# Binding a hydrophobic patch with a charged rim

A patch of aliphatic side chains bordered by charges poses a double problem: a binder must cover the greasy surface while accommodating acidic and basic groups that prefer water. Here the patch belongs to a probable 2-phosphosulfolactate phosphatase from Caldicellulosiruptor, and its partner is a 76-residue helical minibinder.

Target sequence: MKIITFSHYKEVTDDVLKDSYAVVIDLLRATSTMIWAISNGAKGIIPVEDISEARLLKRLDESVLLGGERGGLKIEGFDLDNSPLSYKKEAIFGKTVVMTTTNGTRALKKASCAKRIFLGSFINAKKTAEYIMKETLHYNIDTISIVCAGTEEKFTLEDILCAGYFVDLFIENFPDVFLDDLSLASHVLYKKFENDPHEILKYSYHYNHLKKLGFEADLEFCLRKDFVDCVCEFRNLVVEKV

Starting binder: MKKIEKMKEIIDELGKDNPEKKKKLEEIFERAERKFKAALKKNGPGSKRTLIAERVIFLEAVEEIVKVQKEFKKKQ

Structure prediction before any mutation:
Amino acid sequence: MKIITFSHYKEVTDDVLKDSYAVVIDLLRATSTMIWAISNGAKGIIPVEDISEARLLKRLDESVLLGGERGGLKIEGFDLDNSPLSYKKEAIFGKTVVMTTTNGTRALKKASCAKRIFLGSFINAKKTAEYIMKETLHYNIDTISIVCAGTEEKFTLEDILCAGYFVDLFIENFPDVFLDDLSLASHVLYKKFENDPHEILKYSYHYNHLKKLGFEADLEFCLRKDFVDCVCEFRNLVVEKV
Amino acid sequence: MKKIEKMKEIIDELGKDNPEKKKKLEEIFERAERKFKAALKKNGPGSKRTLIAERVIFLEAVEEIVKVQKEFKKKQ
């Protein structure tokens, strides 16, 4: 088994990705929010790169909800922002949500050549890793790709920490796993801060951006481990429960 | 197909003042219709595979429409 980590969705190489199962991570907040919405009974999440794409989909199907952000804030005229706390069961149960973010939705689409694409977050990491390990053994898949979305043109500490947690979960169960340099570095960083991620994330640009916008509760929510027991896959242009 | 009928209405609206734009939008719509017909023939009406194919074809058509919209907005 090989684990290869990409620090930003723009760093992805298709020749590696095409033969792997991918875990796409946008911890603060896109993949955490999508996983939470699905766990609360959203029918599916349609990630789109463009605001005009989302608005056109709403015109074509008035039953969908629009969610997402620009600059961390709700888009004008949308039903939902990108805070997981806005995706309560009462708001989204039985609904399809069309979501647009900057890096998160682009990362999911950039991973499209992978054999299977899973959403990664701290909130369901153990269930997701367990499912991936079963499926890779069953189908003789020898590569797991961890795709961190980043923010703007840069990687984020929070995505790297979450990648490190996935690496920790995988190496516990694959005795002869190969780690590329970034997978190893991510794991070391995770192990150092596993008991209090805030201790390093207080220096993260994106963490502090969300804090300044008043999303401290989102930071706490997204950093909680393993309280969601669903696994989410991006397949046929839709995020759904496995 | 309510979504396909509504897509045609929207395409006619978006292209009403520009024949070149309207032609490109109509090509997108016609290609989506051909793909739907092929999916129905291959998988049968009402099957899960047909429903999934219909969704993918629809979402891809929406993306293409937006690309055309951006192309003609730059020309103005």

All structures and binding outcomes here come from computation, and none is measured.

Binder helix 1 lies against target L56, R59, L60 and D61. Helix 3 runs from the target's N236 loop, across its L56 and L57, to its D50. Each mutant is made from and compared with the best design so far, the incumbent. Mutations always refer to the binder.

## Helix 3 at the target's loop

M7Y and V56W, when placed in the starting design, shift predicted binding very unfavorably. Y7 keeps methionine's contact with target L60, but W56 rests on target L237 instead of N236. Binder I52 also loses target N236, and binder K3 its salt bridge to target D61. The added bulk may unseat both helices, and the starting design stays.

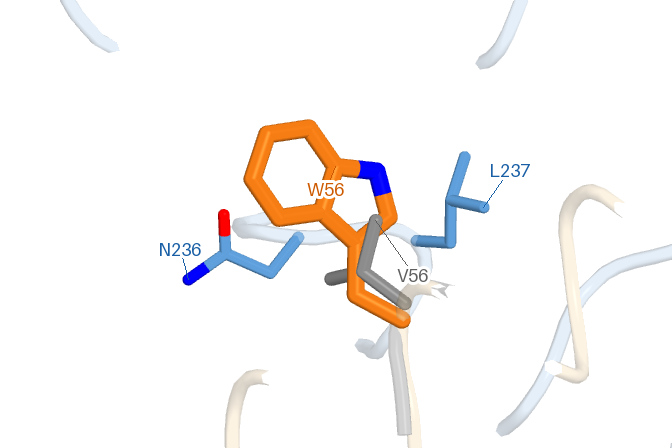
V56W beside target N236 and L237, with the old side chain gray, the new one orange and target residues blue. These views use one predicted model apiece and draw its polar contacts as dashes; only those that persist from model to model count as bonds in the text.

K6R, A32V and L59I appear to improve modelled binding, and all three enter the incumbent. R6 keeps lysine's contacts, including a hydrogen bond to the backbone of target R59, while V32 has no steady partner. I59 holds target I46 and L237 but releases L57, and binder E60 gains target L237. The β-branched isoleucine may fit this corner better, though its contribution is not isolated.

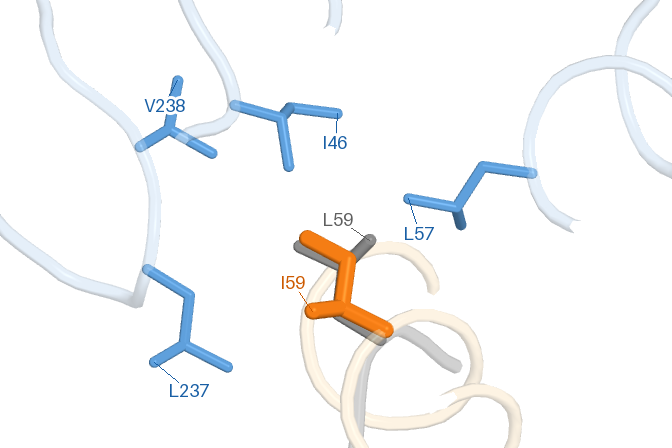
L59I among target I46, L57, L237 and V238.

## Helix 1 and its neighbors

With R6E, E13P and V62L, the predicted complex seems far more loosely bound, so the incumbent stands. E6 loses the hydrogen bond and a salt bridge to target E62, P13 loses the salt bridge to target R59, and L62 trades target E53 for L60. Charge reversal and a proline within a helix are both plausible causes.

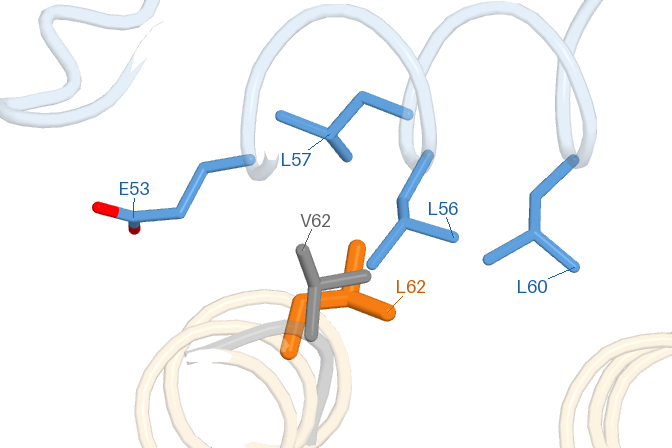
V62L with target E53, L56, L57 and L60.

Once K3N, I10R and E13Q are made, the computed interaction is undermined, and they are dropped. The salt bridges to target D61 and R59 disappear. Where binder I10 covers target L56 and L60, arginine leaves both and puts a positive charge beside target R59, probably exchanging useful packing for repulsion.

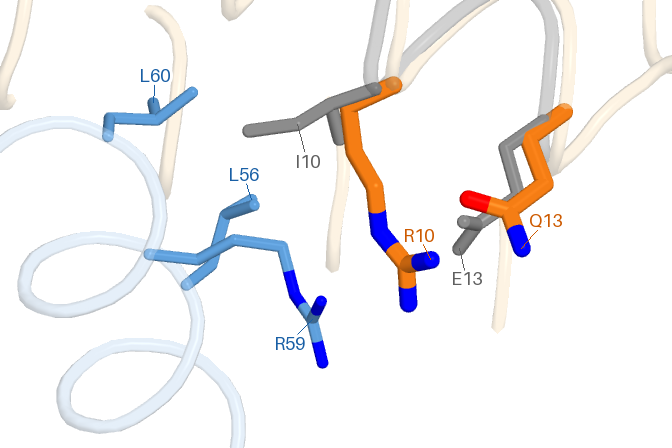
I10R and E13Q near target L56, R59 and L60.

## The central leucine patch

Once K23A and V62I are in the sequence, affinity is expected to be about unchanged, and neither is kept. Binder position 23 has no steady contact. I62 touches target E53, L56 and L57 as valine does, although binder I10 and I65 lose target L56.

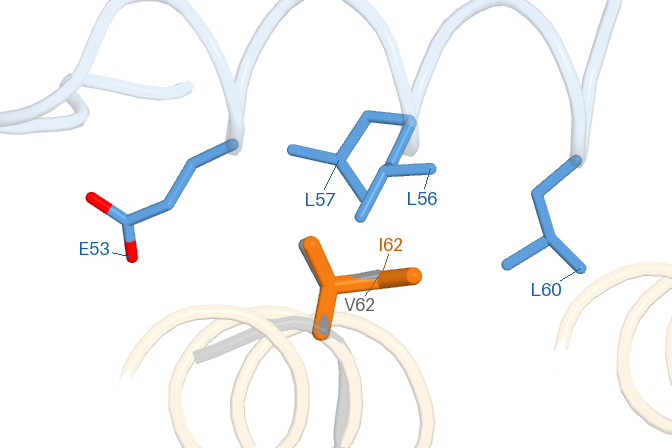
V62I against target E53, L56, L57 and L60.

The F58Y, V62I and K73A mutant, modelled with the target, is seemingly no different as a binder and is set aside. F58 only grazes target L57, whereas Y58 rests on target L60. I62 keeps valine's partners and A73 has none. Binder I10 loses target L56 and L60, so packing may simply be redistributed.

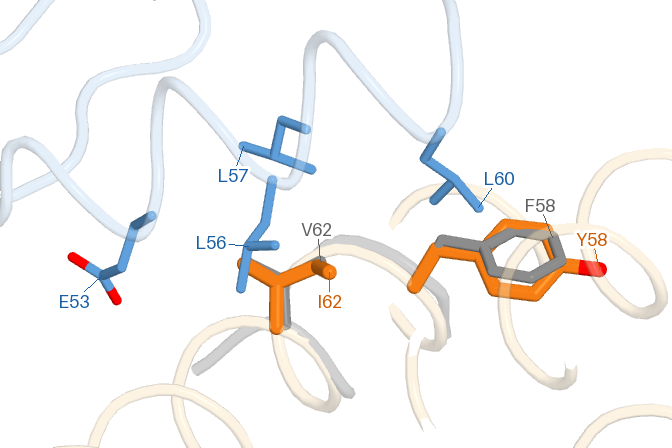
V62I and F58Y with target E53, L56, L57 and L60.

F58Y and V62I alone, when placed in the incumbent, leave predicted binding about where it was, and again are not kept. Much the same exchange of contacts occurs with binder K73 present, suggesting that this lysine matters little.

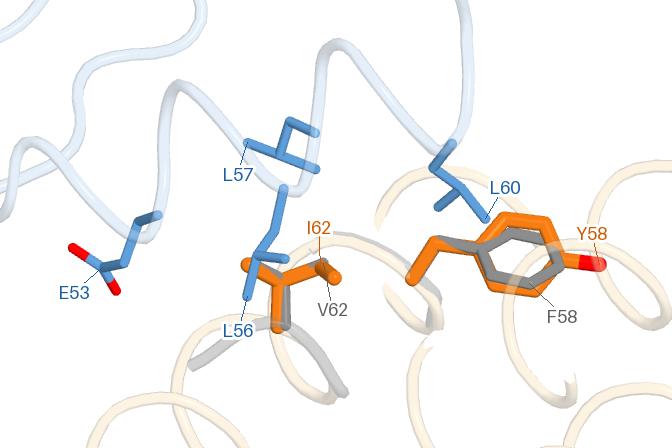
F58Y and V62I facing target E53, L56, L57 and L60.

M7V and V62F appear to impair modelled binding severely and are rejected. The shorter V7 scarcely reaches target L60, while F62 adds target V48 and L60 to valine's partners. Binder K3, I10 and I52 each lose packing, so the ring may gain its contacts by displacing the rest of the interface.

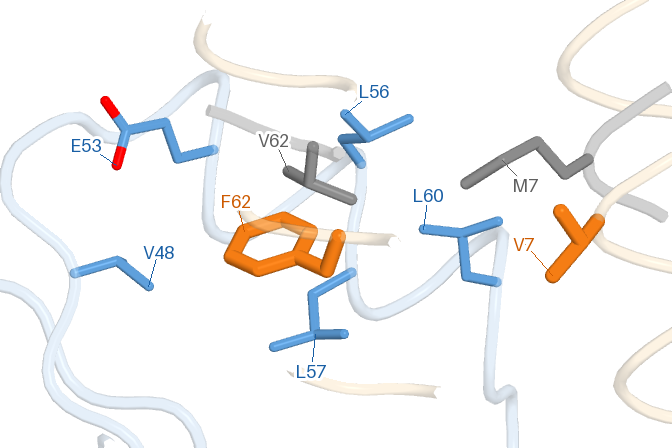
V62F and M7V with target V48, E53, L56, L57 and L60.

## The polar edges of helix 3

With E13D, R55L and E63K, the modelled complex seems about as tightly bound, and the incumbent remains. D13 still pairs with target R59. L55 keeps target V238 but gives up the salt bridge to target E240. K63 pairs with target E53, replacing a glutamate that sits near that acid and pairs with target K109. These gains and losses may cancel.

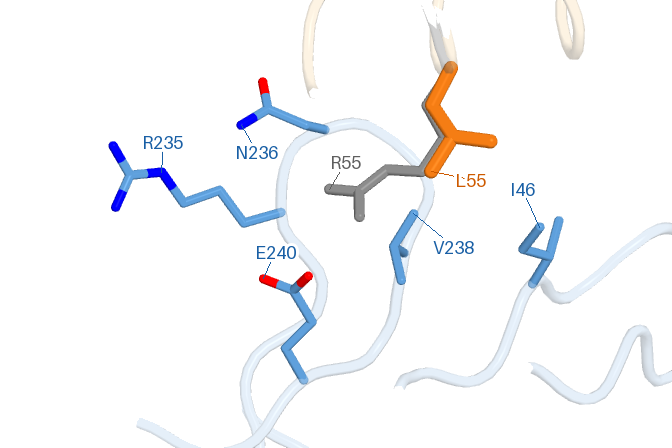
R55L among target I46, R235, N236, V238 and E240.

Once E9L, K48R and V62I are made, the predicted interaction is essentially preserved, and none is adopted. Binder positions 9 and 48 make no lasting contact before or after, and I62 again keeps valine's partners.

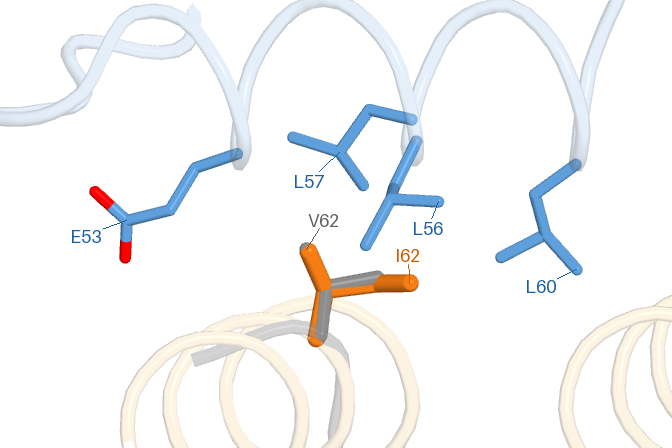
V62I beside target E53, L56, L57 and L60.

Once F58I and K70H are in the sequence, affinity is predicted to be higher, and this mutant becomes the incumbent. I58 only brushes target L57 and L60. H70 replaces lysine's salt bridge to target D50 with a hydrogen bond, and binder E63 gains packing against target E53. Either shedding an underused ring or fitting a compact donor against the aspartate could explain the gain.

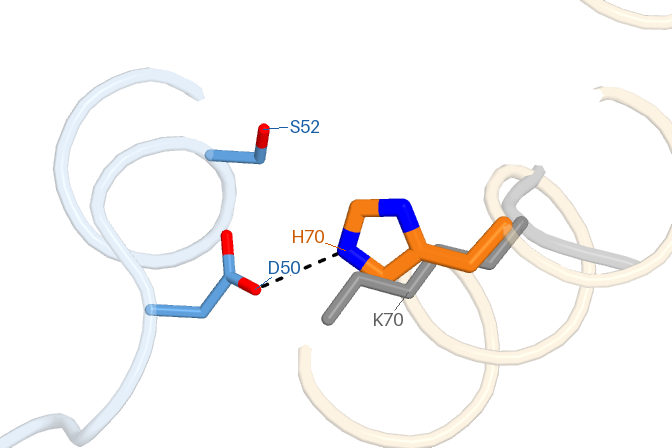
K70H near target D50 and S52.

The I52Y, I65L and H70N mutant is modelled as a weaker binder and is discarded. Y52 largely loses isoleucine's contact with target N236, while L65 still meets target L56. N70 lacks the hydrogen bond to target D50. Both ends of this helix's binding face thus seem loosened.

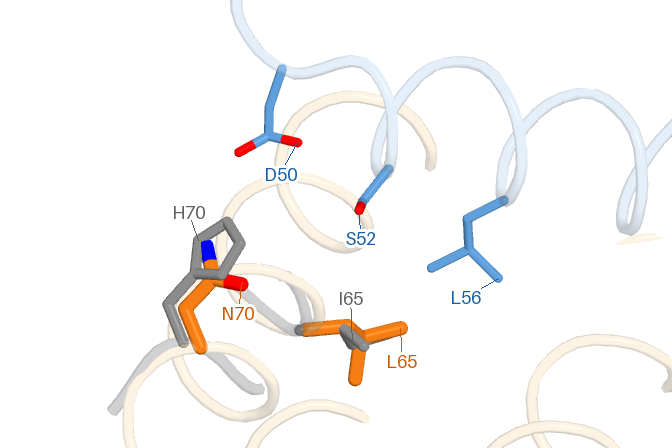
I65L and H70N with target D50, S52 and L56.

## The middle of helix 3

I58M, I59M and E63L, when placed in the incumbent, shift computed binding sharply for the worse and go no further. M58 settles on target L60, and M59 retains target I46 and L237. L63 loses the salt bridge to target K109 and hardly meets target E53, while binder E60 leaves target L237. Leucine may be poorly suited to these charged neighbors, and flexible methionines may cost more to immobilize.

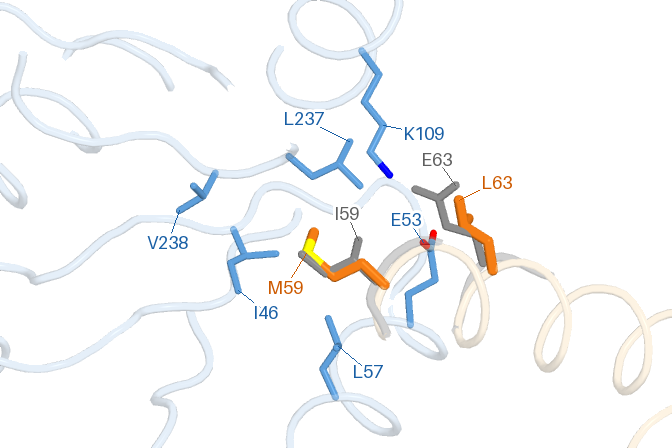
I59M and E63L with target I46, E53, L57, K109, L237 and V238.

R6K and V62A appear to have little effect on predicted binding, so the incumbent holds. K6 keeps target L60 without the backbone hydrogen bond, and A62 still reaches target L56 and L57. Binder E63 loses its salt bridge to target K109, which suggests that this pair is dispensable.

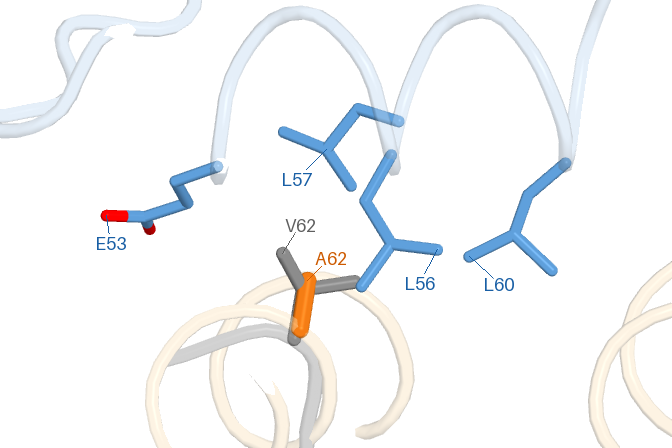
V62A with target E53, L56, L57 and L60.

With R55Y, V62L and E63Y, the modelled complex seems much more loosely bound, and the mutant is dropped. Y55 leaves target V238 and E240 for target I46 and a hydrogen bond to target D61. Y63 touches target E53 but offers no charge. L62 again extends to target L60, and binder K3 again loses its salt bridge, consistent with crowding at the center.

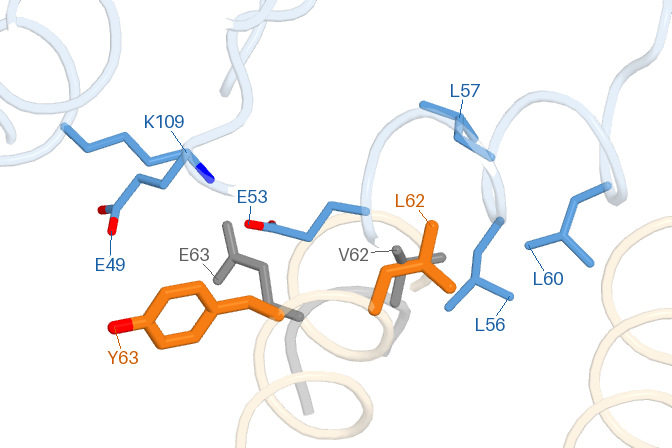
V62L and E63Y among target E49, E53, L56, L57, L60 and K109.

## The flanks of the leucine patch

Once E13W and R55M are made, the predicted interaction is badly undermined, and neither is retained. The binder adopts a different pose, with W13 on target I46, T96 and V238 and M55 lacking a steady partner. Removing the salt bridges to target R59 and E240 together may free the tryptophan to settle on another surface.

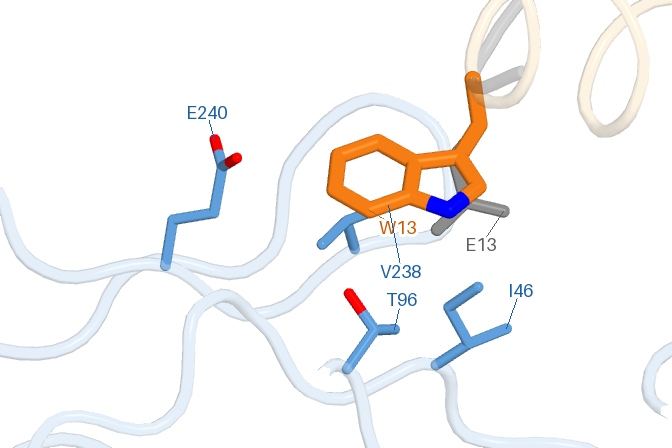
E13W near target I46, T96, V238 and E240, with the old binder laid onto the new pose.

Once P19A and I65V are in the sequence, expected affinity is roughly unchanged, and the incumbent stays. Binder position 19 has no steady contact, and V65 still reaches target L56, apparently without needing isoleucine's extra carbon.

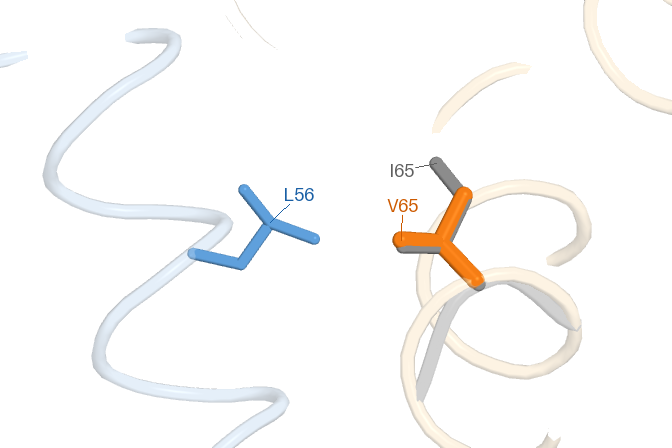
I65V beside target L56.

The R6F, I10W and E63L mutant, modelled in the complex, is seemingly a far weaker binder and is rejected. F6 loses the backbone hydrogen bond and most contact with target L60. W10 keeps isoleucine's partners, so its contacts explain little. L63 touches target E53, again putting a nonpolar group among charges.

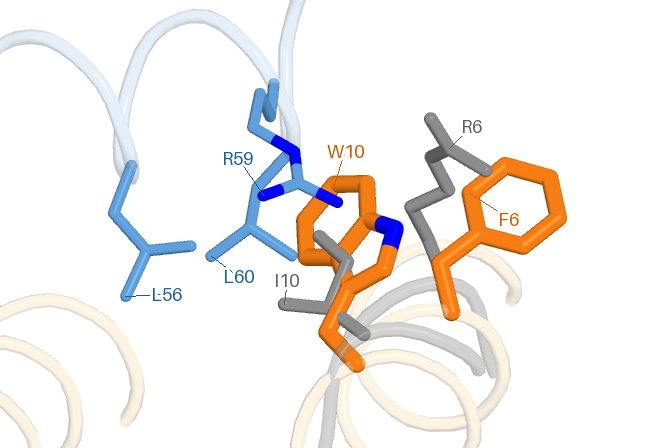
I10W and R6F with target L56, R59 and L60.

## The whole interface

The best design by prediction carries K6R, A32V, F58I, L59I and K70H, and its interface is modelled with confidence.

Final binder: MKKIERMKEIIDELGKDNPEKKKKLEEIFERVERKFKAALKKNGPGSKRTLIAERVIIIEAVEEIVKVQHEFKKKQ

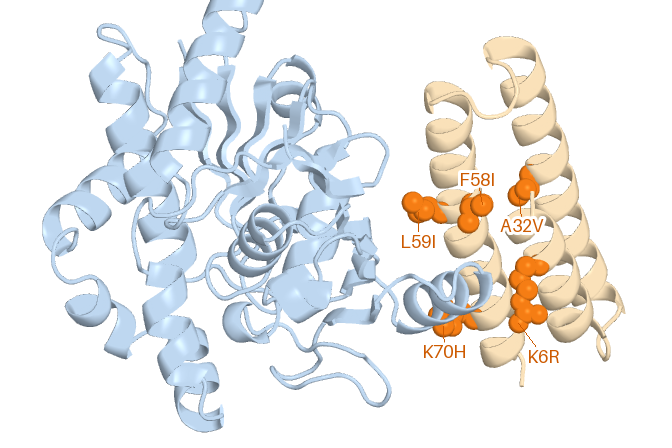
The final complex, with the target pale blue, the binder pale orange and side chains that differ from the start as orange spheres.

The predictions favor an aliphatic center, with binder M7, I10, V62 and I65 covering the target's helical leucines and binder I59 on target I46 and L237. Binder I52 and V56 meet target N236. Position 62 tolerates alanine or isoleucine, and position 65 tolerates valine.

At the rim, they favor binder K3 opposite target D61, a basic residue at 6, an acid at 13 facing target R59, and histidine at 70 beside target D50. Position 55 accepts arginine or leucine, both touching target V238, and position 63 accepts either glutamate or lysine.

They argue against leucine or phenylalanine at 62, leucine or tyrosine at 63, losing the acid at 13, and large rings on the binding face of helix 1 or at 52 and 56. Because these mutations are tested in combination, each warning remains an inference.